Scientist: The target is NADH:ubiquinone oxidoreductase subunit F (NADH-binding) from Erysipelotrichaceae, possibly just one domain of it: MMYKYYIDVVTLVGKEGQLQPLFVRWQEKTYKIDQVLAKQEKFSPAGGCGVCYKCRFGSQIRNLYWEKDRWFLESEVKVSDI

The starting antibody Fv, numbered sequentially along each chain, is: VH: EVKLVESGGGLGQPGGSLRLSCATSGFTFSDYSMNWARQPPGKALEWLGFIFNTKKGETTEYSASVKGRFTISRDNSQGILYLQMNTLRAEDSATYYCARENNYPLDYWGQGTSVTVSS VL: DVLMTQTPLSLPVSLGDQASISCRFSQSFFLSLFSSYLEWYLQKSGQSPKLLIYKASNRASGVPDRFSGSGSGTDFTLKISRVEAEDLGVYYCFQNIIIPLTFGGGTKLEIK

Backbone model:
């Protein structure tokens, strides 16, 4: 089962409106995004639709969705207190 | 061949300033994130900060020990990385290294430049 | 800050011995990210650091296969199957994802 979490993402917004996610802030820690591997509009299995940024954090890959005006992370892990 | 050469080290005074340079060659500098680290004599390596490549807006982050005192910048046209060191302290005495980041690790390092801040 | 503790601080060996160096994180979070971002560097006397291992277990170009990295959770290990004279120096672990980025305290590999 996939879960949807709205999450803080430090994002560079280019003057032509392009987005570059740089860091994820989660539970008082800041995580560096080392590469965006892919970018495409799609539906999330966790619900919602937006531009999916496939982001690499070392060998871990996480999908961050830009849903209109917010970021959400999809995850297989249920977190009780988000 | 990838080369990184630090310069600008020397003797500093407490409260004073120094500017270190890291001259690069053998790669397209603007495509790479760059890091500074230091090593006090006989002690462990300490990460100081990085500056992202141009695609990531050349955004910087710093260690707490230097944030607000040191500034990392880059001149992509000349391929030079800088470390501006203000409000120097005796504990800033160290060998300073620049290092290139290639998506993962610090894959190339310079030879270092020595900074001594009188106590 | 993520605290990283290396043990031992000094590791005296004879040439040809197996060596094992440990790096332990103070907290366990994003465990799979740590395993992919843990790096190992060797600094020989009078030289700058050189990359040995990235993503916990991948050898950098030109690094002999006697070097191997492993680990899970908070504990990571660098092993050298047969120590050679060129392997002597100080080994550092480094985490490259959580700001601020941090080195371990170092482990000196030296002759008995």
């Amino acid at each position: 089962m996939m879960y949807k979490y709205y999450i803080d993402v430090v994002t560079l917004v280019g003057k032509e409106g392009q987005l570059q996610p740089l860091f994820v802030r989660w539970q008082e820690k800041t995580y560096k995004i080392d590469q965006v591997l892919a970018k495409q509009e799609k539906f999330s299995p966790a619900g919602g639709c937006g531009v999916c940024y496939k982001c690499r954090f070392g060998s871990q890959i996480r999908n961050l969705y830009w849903e209109k005006d917010r970021w959400f992370l999809e995850s297989e892990v249920k977190v009780s207190d988000i | 061949e990838v080369k990184l050469v630090e310069s600008g080290g020397g003797l500093g005074q407490p409260g004073g300033s120094l500017r270190l340079s890291c001259a690069t060659s053998g790669f397209t500098f603007s495509d790479y994130s760059m890091n500074w680290a230091r090593q006090p004599p006989g002690k462990a390596l300490e990460w100081l900060g990085f500056i992202f490549n141009t695609k990531k807006g050349e955004t910087t982050e710093y260690s707490a020990s230097v944030k607000g005192r040191f500034t990392i910048s880059r001149d992509n046209s000349q391929g030079i990385l800088y470390l501006q060191m203000n409000t120097l302290r005796a504990e800033d005495s160290a060998t300073y290294y620049c290092a290139r980041e290639n998506n993962y690790p610090l894959d190339y390092w310079g030879q270092g430049t020595s900074v001594t801040v009188s106590s | 800050d993520v605290l990283m503790t290396q043990t031992p601080l000094s590791l005296p060996v004879s040439l040809g011995d197996q060596a094992s160096i440990s790096c332990r994180f103070s907290q366990s979070f994003f465990l799979s990210l740590f395993s992919s971002y843990l790096e190992w560097y060797l600094q020989k006397s009078g030289q700058s650091p050189k990359l040995l291992i990235y993503k916990a277990s991948n050898r950098a170009s030109g690094v002999p296969d006697r070097f191997s990295g492993s680990g899970s959770g908070t504990d990571f290990t660098l092993k050298i199957s047969r120590v050679e004279a060129e392997d002597l120096g100080v080994y550092y672990c480094f985490q490259n994802i959580i700001i601020p980025l941090t080195f371990g305290g170092g482990t000196k590999l030296e002759i008995k």

Colleague: All the structures and outcomes here are computed predictions, untested by experiment.

Scientist: VL S36, in CDR-L1, only grazes the target's S59 and Q60. Can I order S36T without worrying about losing binding?

Colleague: Yes, predicted binding holds steady. Threonine brushes the target's G58, and new contacts elsewhere may offset the backbone hydrogen bonds that VH K56 loses. The starting design remains the running best.

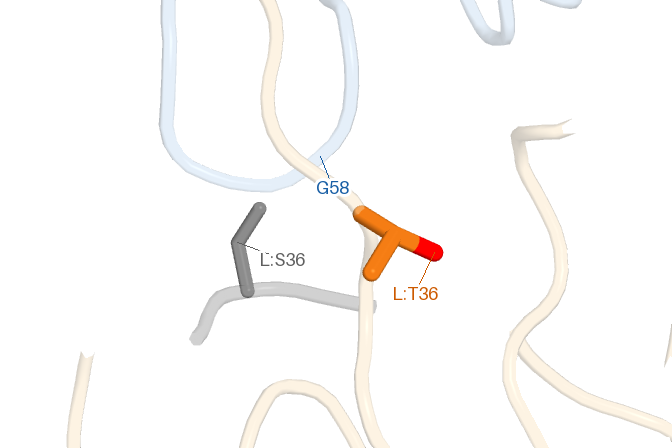
VL S36T near G58, with the old side chain gray, the new one orange and target residues blue. Here and below, any dashes link polar atoms that lie close in one sampled model; the description keeps to bonds found in a majority of the models.

Scientist: Next door, VL Y37 rests against the target's G58. Explain what Y37T does to binding.

Colleague: It enhances predicted binding and becomes the running best. Threonine only skims the target's S59, but VH Y104 now reaches G58, VL L33 meets Y5, and VL S35 forms a backbone hydrogen bond with Q60. Removing the bulky ring probably lets these loops settle closer.

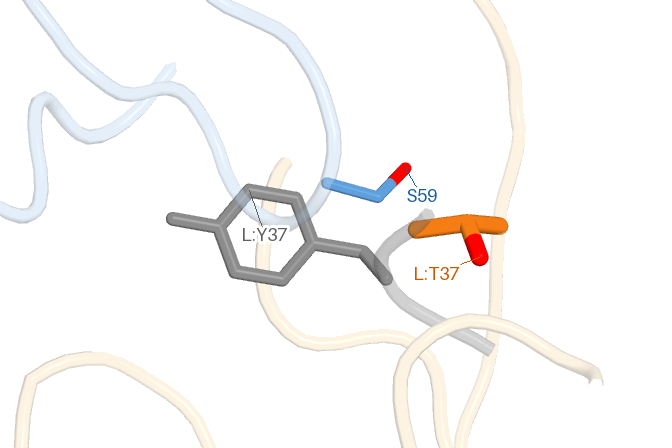
VL Y37T beside the target's S59.

Scientist: So VH Y104, in CDR-H3, touches the target's G58, and VL T37 skims S59. Do VH Y104F and VL T37I together push affinity up or down?

Colleague: Far down, in the prediction. Isoleucine lies against G58 and S59, while phenylalanine has no lasting contact. Both replacements remove a hydroxyl beside a polar loop, which may matter, but I can't separate their effects.

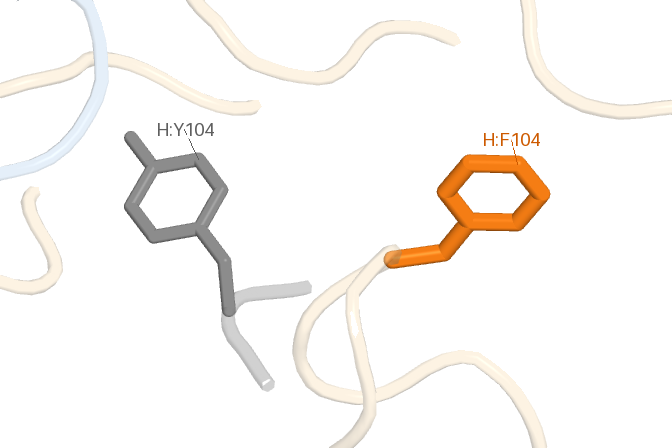
VH Y104F, with no target residue close enough to draw.

Scientist: VH F50, in CDR-H2, sits against the target's F23 and K32. Does F50G make the binder less effective?

Colleague: Yes, it is predicted to be less effective. Glycine keeps neither contact, presumably leaving a gap where the ring met the target's phenylalanine and lysine.

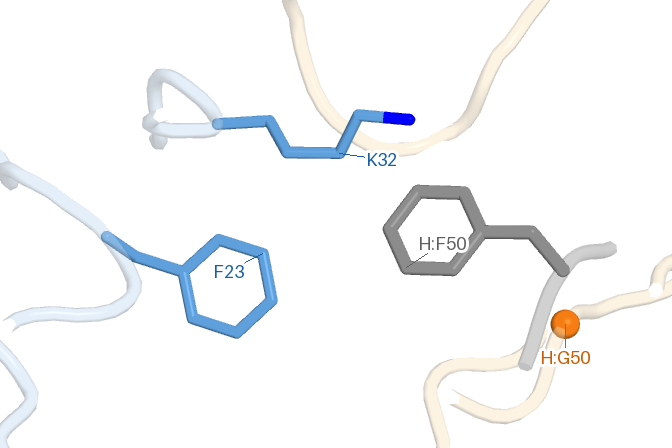
VH F50G with the target's F23 and K32.

Scientist: VL I98, in CDR-L3, leans on the target's K29 and Y31. What's I98H likely to do to binding?

Colleague: Likely diminish it greatly. Histidine keeps Y31 but loses K29, while VH T59 leaves the target's L22 and VH K56 loses its hydrogen bond to D34's backbone. A flat, polar ring may fit poorly enough here to shift the whole binder.

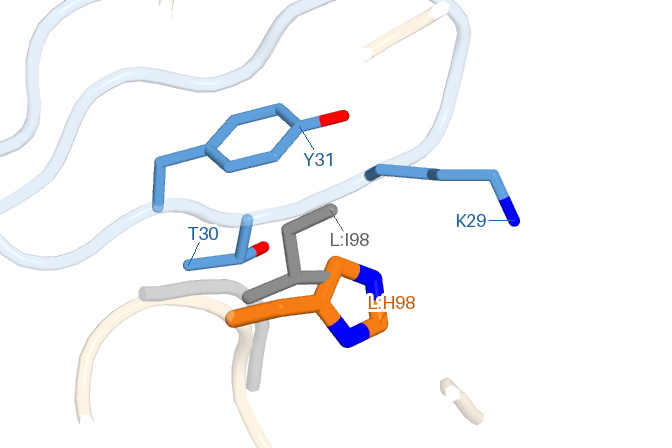
VL I98H with the target's K29, T30 and Y31.

Scientist: Back to VH F50, against the target's F23 and K32. Claim: the F50L variant binds better than the running best. Agree or disagree?

Colleague: Disagree; it is predicted to bind worse. Leucine loses F23 and hardly reaches K32. Being hydrophobic seems insufficient without the ring's reach and flat face.

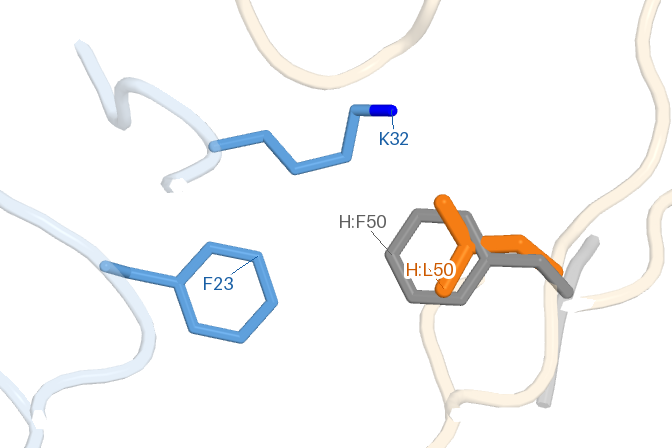
VH F50L with the target's F23 and K32.

Scientist: VH K56, in CDR-H2, touches the target's Q20 and L22 and hydrogen-bonds to the backbone of I33 and D34. VL L31, in CDR-L1, has no stable contact. Can I order VH K56R with VL L31P without losing binding?

Colleague: Yes, binding is predicted to improve, and this pair joins the running best. Arginine hydrogen-bonds to the target's backbone at P21 and I33 and lies along L22 and I33. Proline lightly brushes the target's W26 and Q27. Arginine's broad tip may bridge backbone groups better, and proline may stiffen its loop, but either could account for the gain.

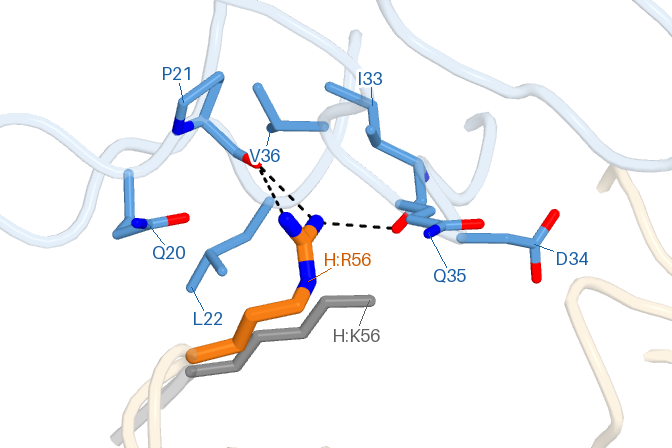
VH K56R among target residues including P21, L22, I33 and D34.

Scientist: VL L33, in CDR-L1, nestles among the target's Y5, W26 and L73, with a backbone hydrogen bond to R62. VH F50 still meets F23 and K32. Explain what VH F50Y plus VL L33I does.

Colleague: It impairs predicted binding. Tyrosine keeps both contacts, and isoleucine trades L73 for S75 and V79. Meanwhile VL I97 and I99 lose their packing against the target's Y31 and T30. That loosening of CDR-L3 may be the cost, though I can't assign it to either replacement.

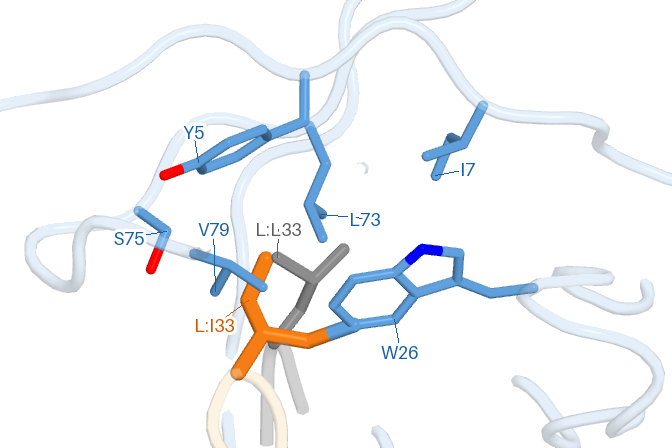
VL L33I with target residues including Y5, W26, L73 and V79.

Scientist: VL S36 now makes no sustained contact. Does S36D push affinity up or down?

Colleague: Neither direction, the prediction suggests. Aspartate hydrogen-bonds to the target's S59 and Q60, but VL L33 comes away from Y5, W26 and L73. The polar gain may be cancelled by that hydrophobic loss, and the running best stands.

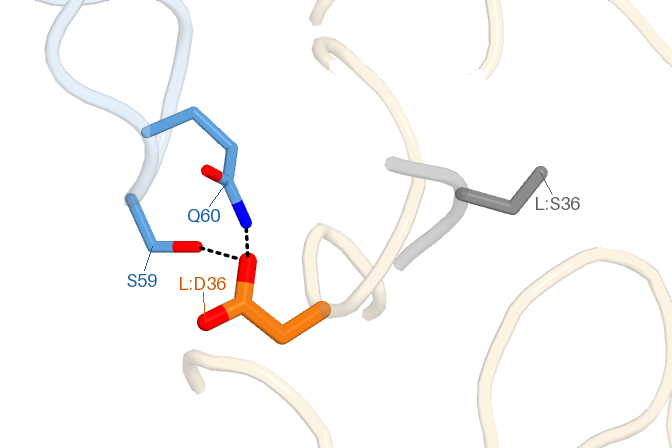
VL S36D with the target's S59 and Q60.

Scientist: VH L106, in CDR-H3, also stays clear of the target. Does L106M make the binder less effective?

Colleague: No, it should be equally effective. Methionine stays clear too, so this conservative replacement probably leaves the interface undisturbed. Leucine stays.

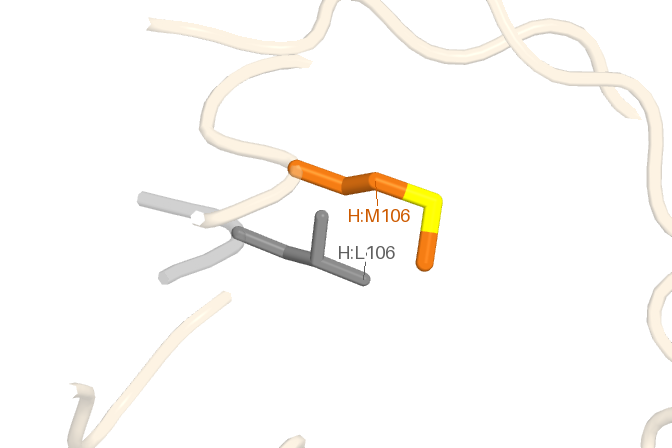
VH L106M, with no target residue near enough to show.

Scientist: VH Y104 now lies against the target's G58 and S59. What's Y104R likely to do?

Colleague: Likely diminish binding. Arginine forms a salt bridge with the target's D34, but also sits near the target's positively charged R56, and VL L33 and F34 lose contact with W26 and R62. Repulsion and those shifts may outweigh the bridge.

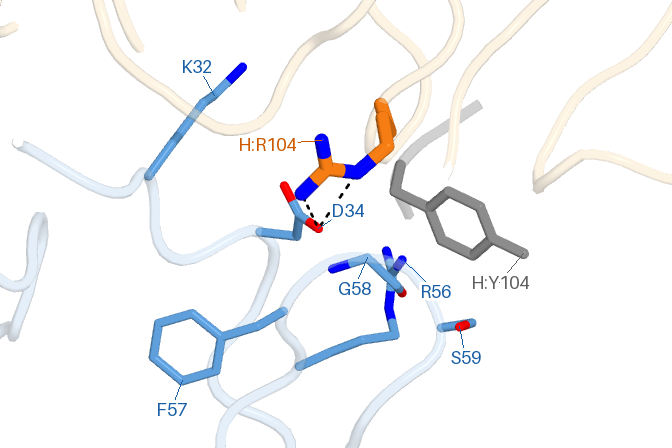
VH Y104R with target residues including D34, R56, G58 and S59.

Scientist: Take that same tyrosine against the target's G58 and S59. Claim: the VH Y104S variant beats the running best. Agree?

Colleague: Disagree; predicted binding is about equal, so it isn't adopted. Serine only grazes the target's D34 and R56, while VL L33 picks up V79 and VL S35 adds a hydrogen bond to Q60. The tyrosine ring appears dispensable.

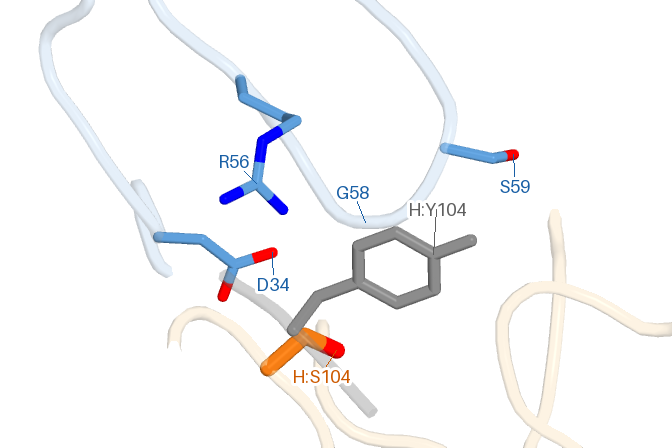
VH Y104S with the target's D34, R56, G58 and S59.

Scientist: Can I replace that tyrosine on the target's G58 and S59 with histidine, VH Y104H, without losing binding?

Colleague: Yes, binding is expected to improve, making this the running best. Histidine touches the target's D34 and G58 and hydrogen-bonds to D34, while VL T37 gains a hydrogen bond to S59. Probably it engages D34 as serine and tyrosine don't, without bringing arginine's full charge near the target's R56.

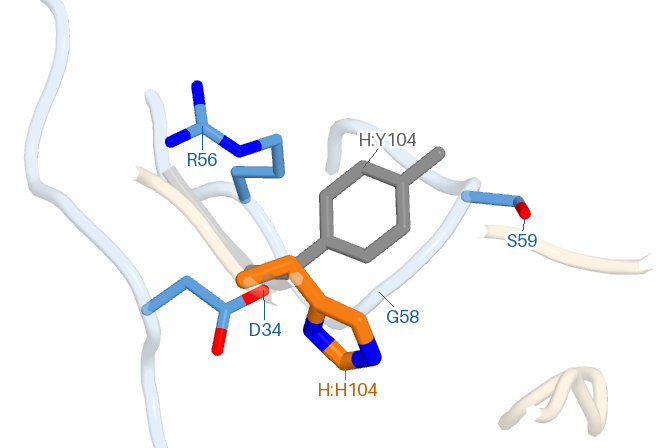
VH Y104H with the target's D34, R56, G58 and S59.

Scientist: In CDR-L3, VL N96 hydrogen-bonds to the target's K32. VL I99 touches F23 and T30 and pairs backbone to backbone with T30. Explain what N96Q with I99L does.

Colleague: It leaves predicted binding about unchanged, and neither is kept. Leucine preserves isoleucine's contacts. Glutamine gives up the hydrogen bond, merely brushing K32 and D34, while VH N103 gains contact with the target's Q35. The retained backbone pairing may matter more than the lost bond.

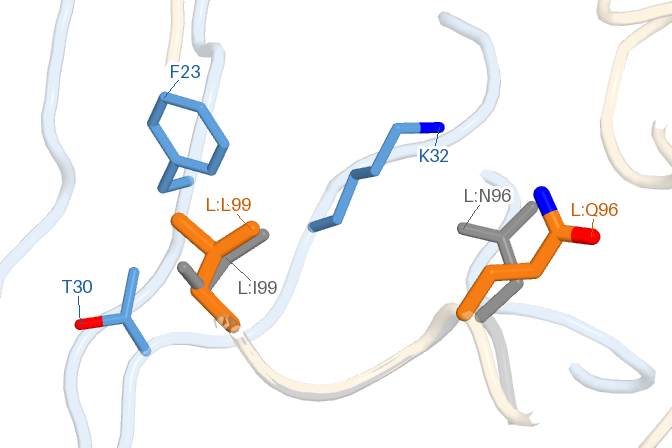
VL N96Q and I99L with the target's F23, T30 and K32.

Scientist: Consider VH F50 again, on the target's F23 and K32. Does F50R push affinity up or down?

Colleague: Sharply down, as predicted, and the binder has no reliable placement, so I can't describe new contacts. Plausibly, losing the ring and putting a positive charge beside K32 both hurt.

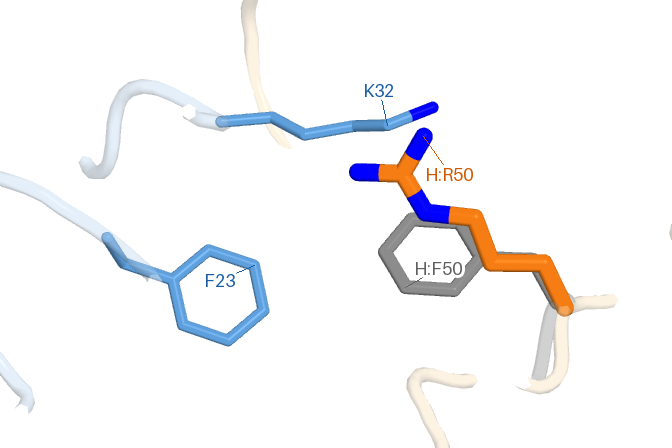
VH F50R, overlaid on the earlier design's pose, with the target's F23 and K32.

Scientist: VL I97 touches the target's Y31 and pairs its backbone with K32, while VL I98 touches K29 and Y31. Do I97D and I98P together make the binder less effective?

Colleague: Yes, predicted binding is far weaker, and how the variant would sit is uncertain. Aspartate puts charge against an aromatic surface, and proline could distort the backbone that pairs with the target's strand. Either might be responsible.

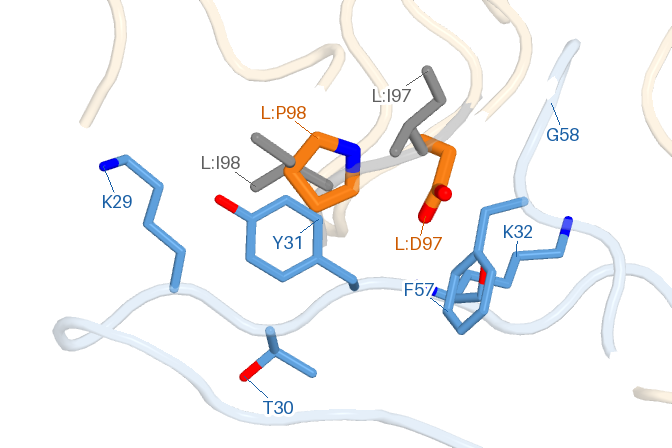
VL I97D and I98P, overlaid on the earlier design's pose, with target residues including K29, Y31 and K32.

Scientist: VL L33 now sits among the target's Y5, W26, L73 and V79, its backbone bonded to R62. What's L33D likely to do?

Colleague: Likely diminish binding severely. Aspartate leaves that patch and just skims the target's Q60, while VL S35 and T37 lose hydrogen bonds to Q60 and S59. The leucine seems to anchor CDR-L1 on a hydrophobic surface ill suited to a charge.

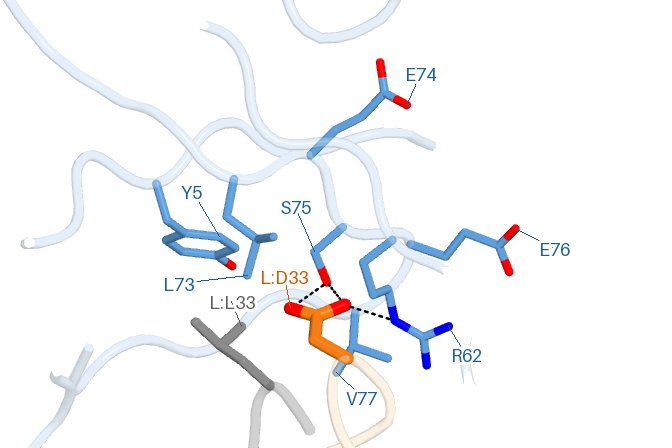
VL L33D with target residues including Y5, R62 and L73.

Scientist: Its neighbor VL S32 lightly touches the target's W26 and V77. Claim: the S32R variant binds better than the running best. Agree?

Colleague: Disagree; the prediction is about equal, so serine stays. Arginine rests on V77, and VL P31 gains contact with the target's Y31. This position seems peripheral enough to take a long side chain without benefit.

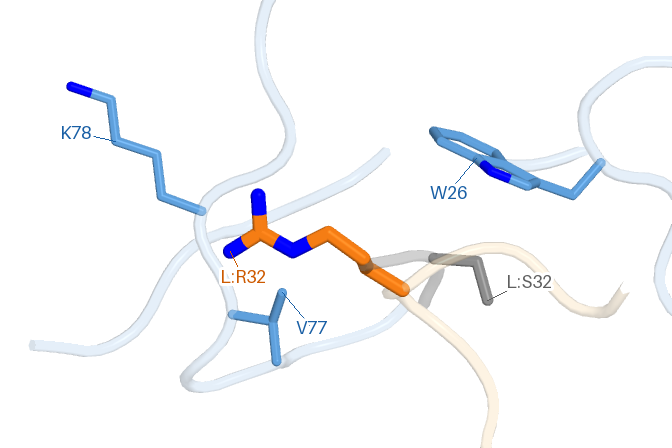
VL S32R with the target's W26, V77 and K78.

Scientist: Which design comes out best overall?

Colleague: The one carrying VH K56R and Y104H with VL L31P and Y37T. It is predicted to bind far better than the start, with a confidently modelled interface: VH: EVKLVESGGGLGQPGGSLRLSCATSGFTFSDYSMNWARQPPGKALEWLGFIFNTKRGETTEYSASVKGRFTISRDNSQGILYLQMNTLRAEDSATYYCARENNHPLDYWGQGTSVTVSS VL: DVLMTQTPLSLPVSLGDQASISCRFSQSFFPSLFSSTLEWYLQKSGQSPKLLIYKASNRASGVPDRFSGSGSGTDFTLKISRVEAEDLGVYYCFQNIIIPLTFGGGTKLEIK

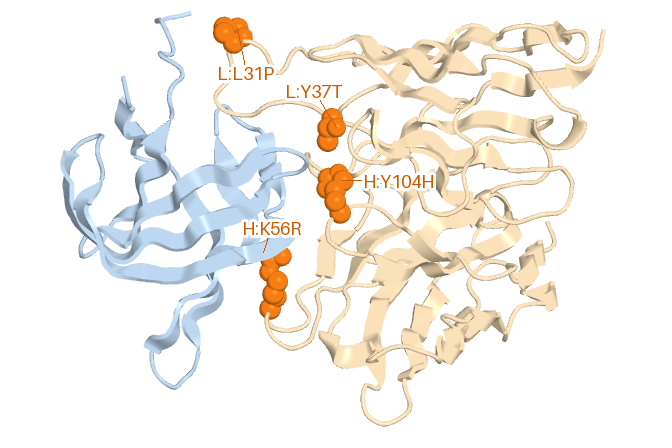
The final complex, with the target pale blue, the binder pale orange and the changed side chains as orange spheres.

Scientist: What does this target want from a binder?

Colleague: The predictions favor hydrophobic anchors with well-placed hydrogen bonds around them. They favor phenylalanine at VH 50 against the target's F23 and K32, and leucine at VL 33 on the patch around Y5, W26 and L73. VL 97 to 99 do best as aliphatic residues, with their backbone paired to the target's T30 and K32. VH E101 supplies a salt bridge to that same K32.

Near the target's D34, G58 and S59, they favor histidine at VH 104 and a small, polar threonine at VL 37. Arginine at VH 56, bonding to the target's backbone, and proline at VL 31 are supported only as a pair. VL 32, VL 36 and VH 106 tolerate the replacements tried but gain nothing.

The predictions argue against shrinking VH 50, charging either anchor, histidine at VL 98, aspartate with proline at VL 97 and 98, and arginine at VH 104, where a new salt bridge comes with a like-charged neighbor.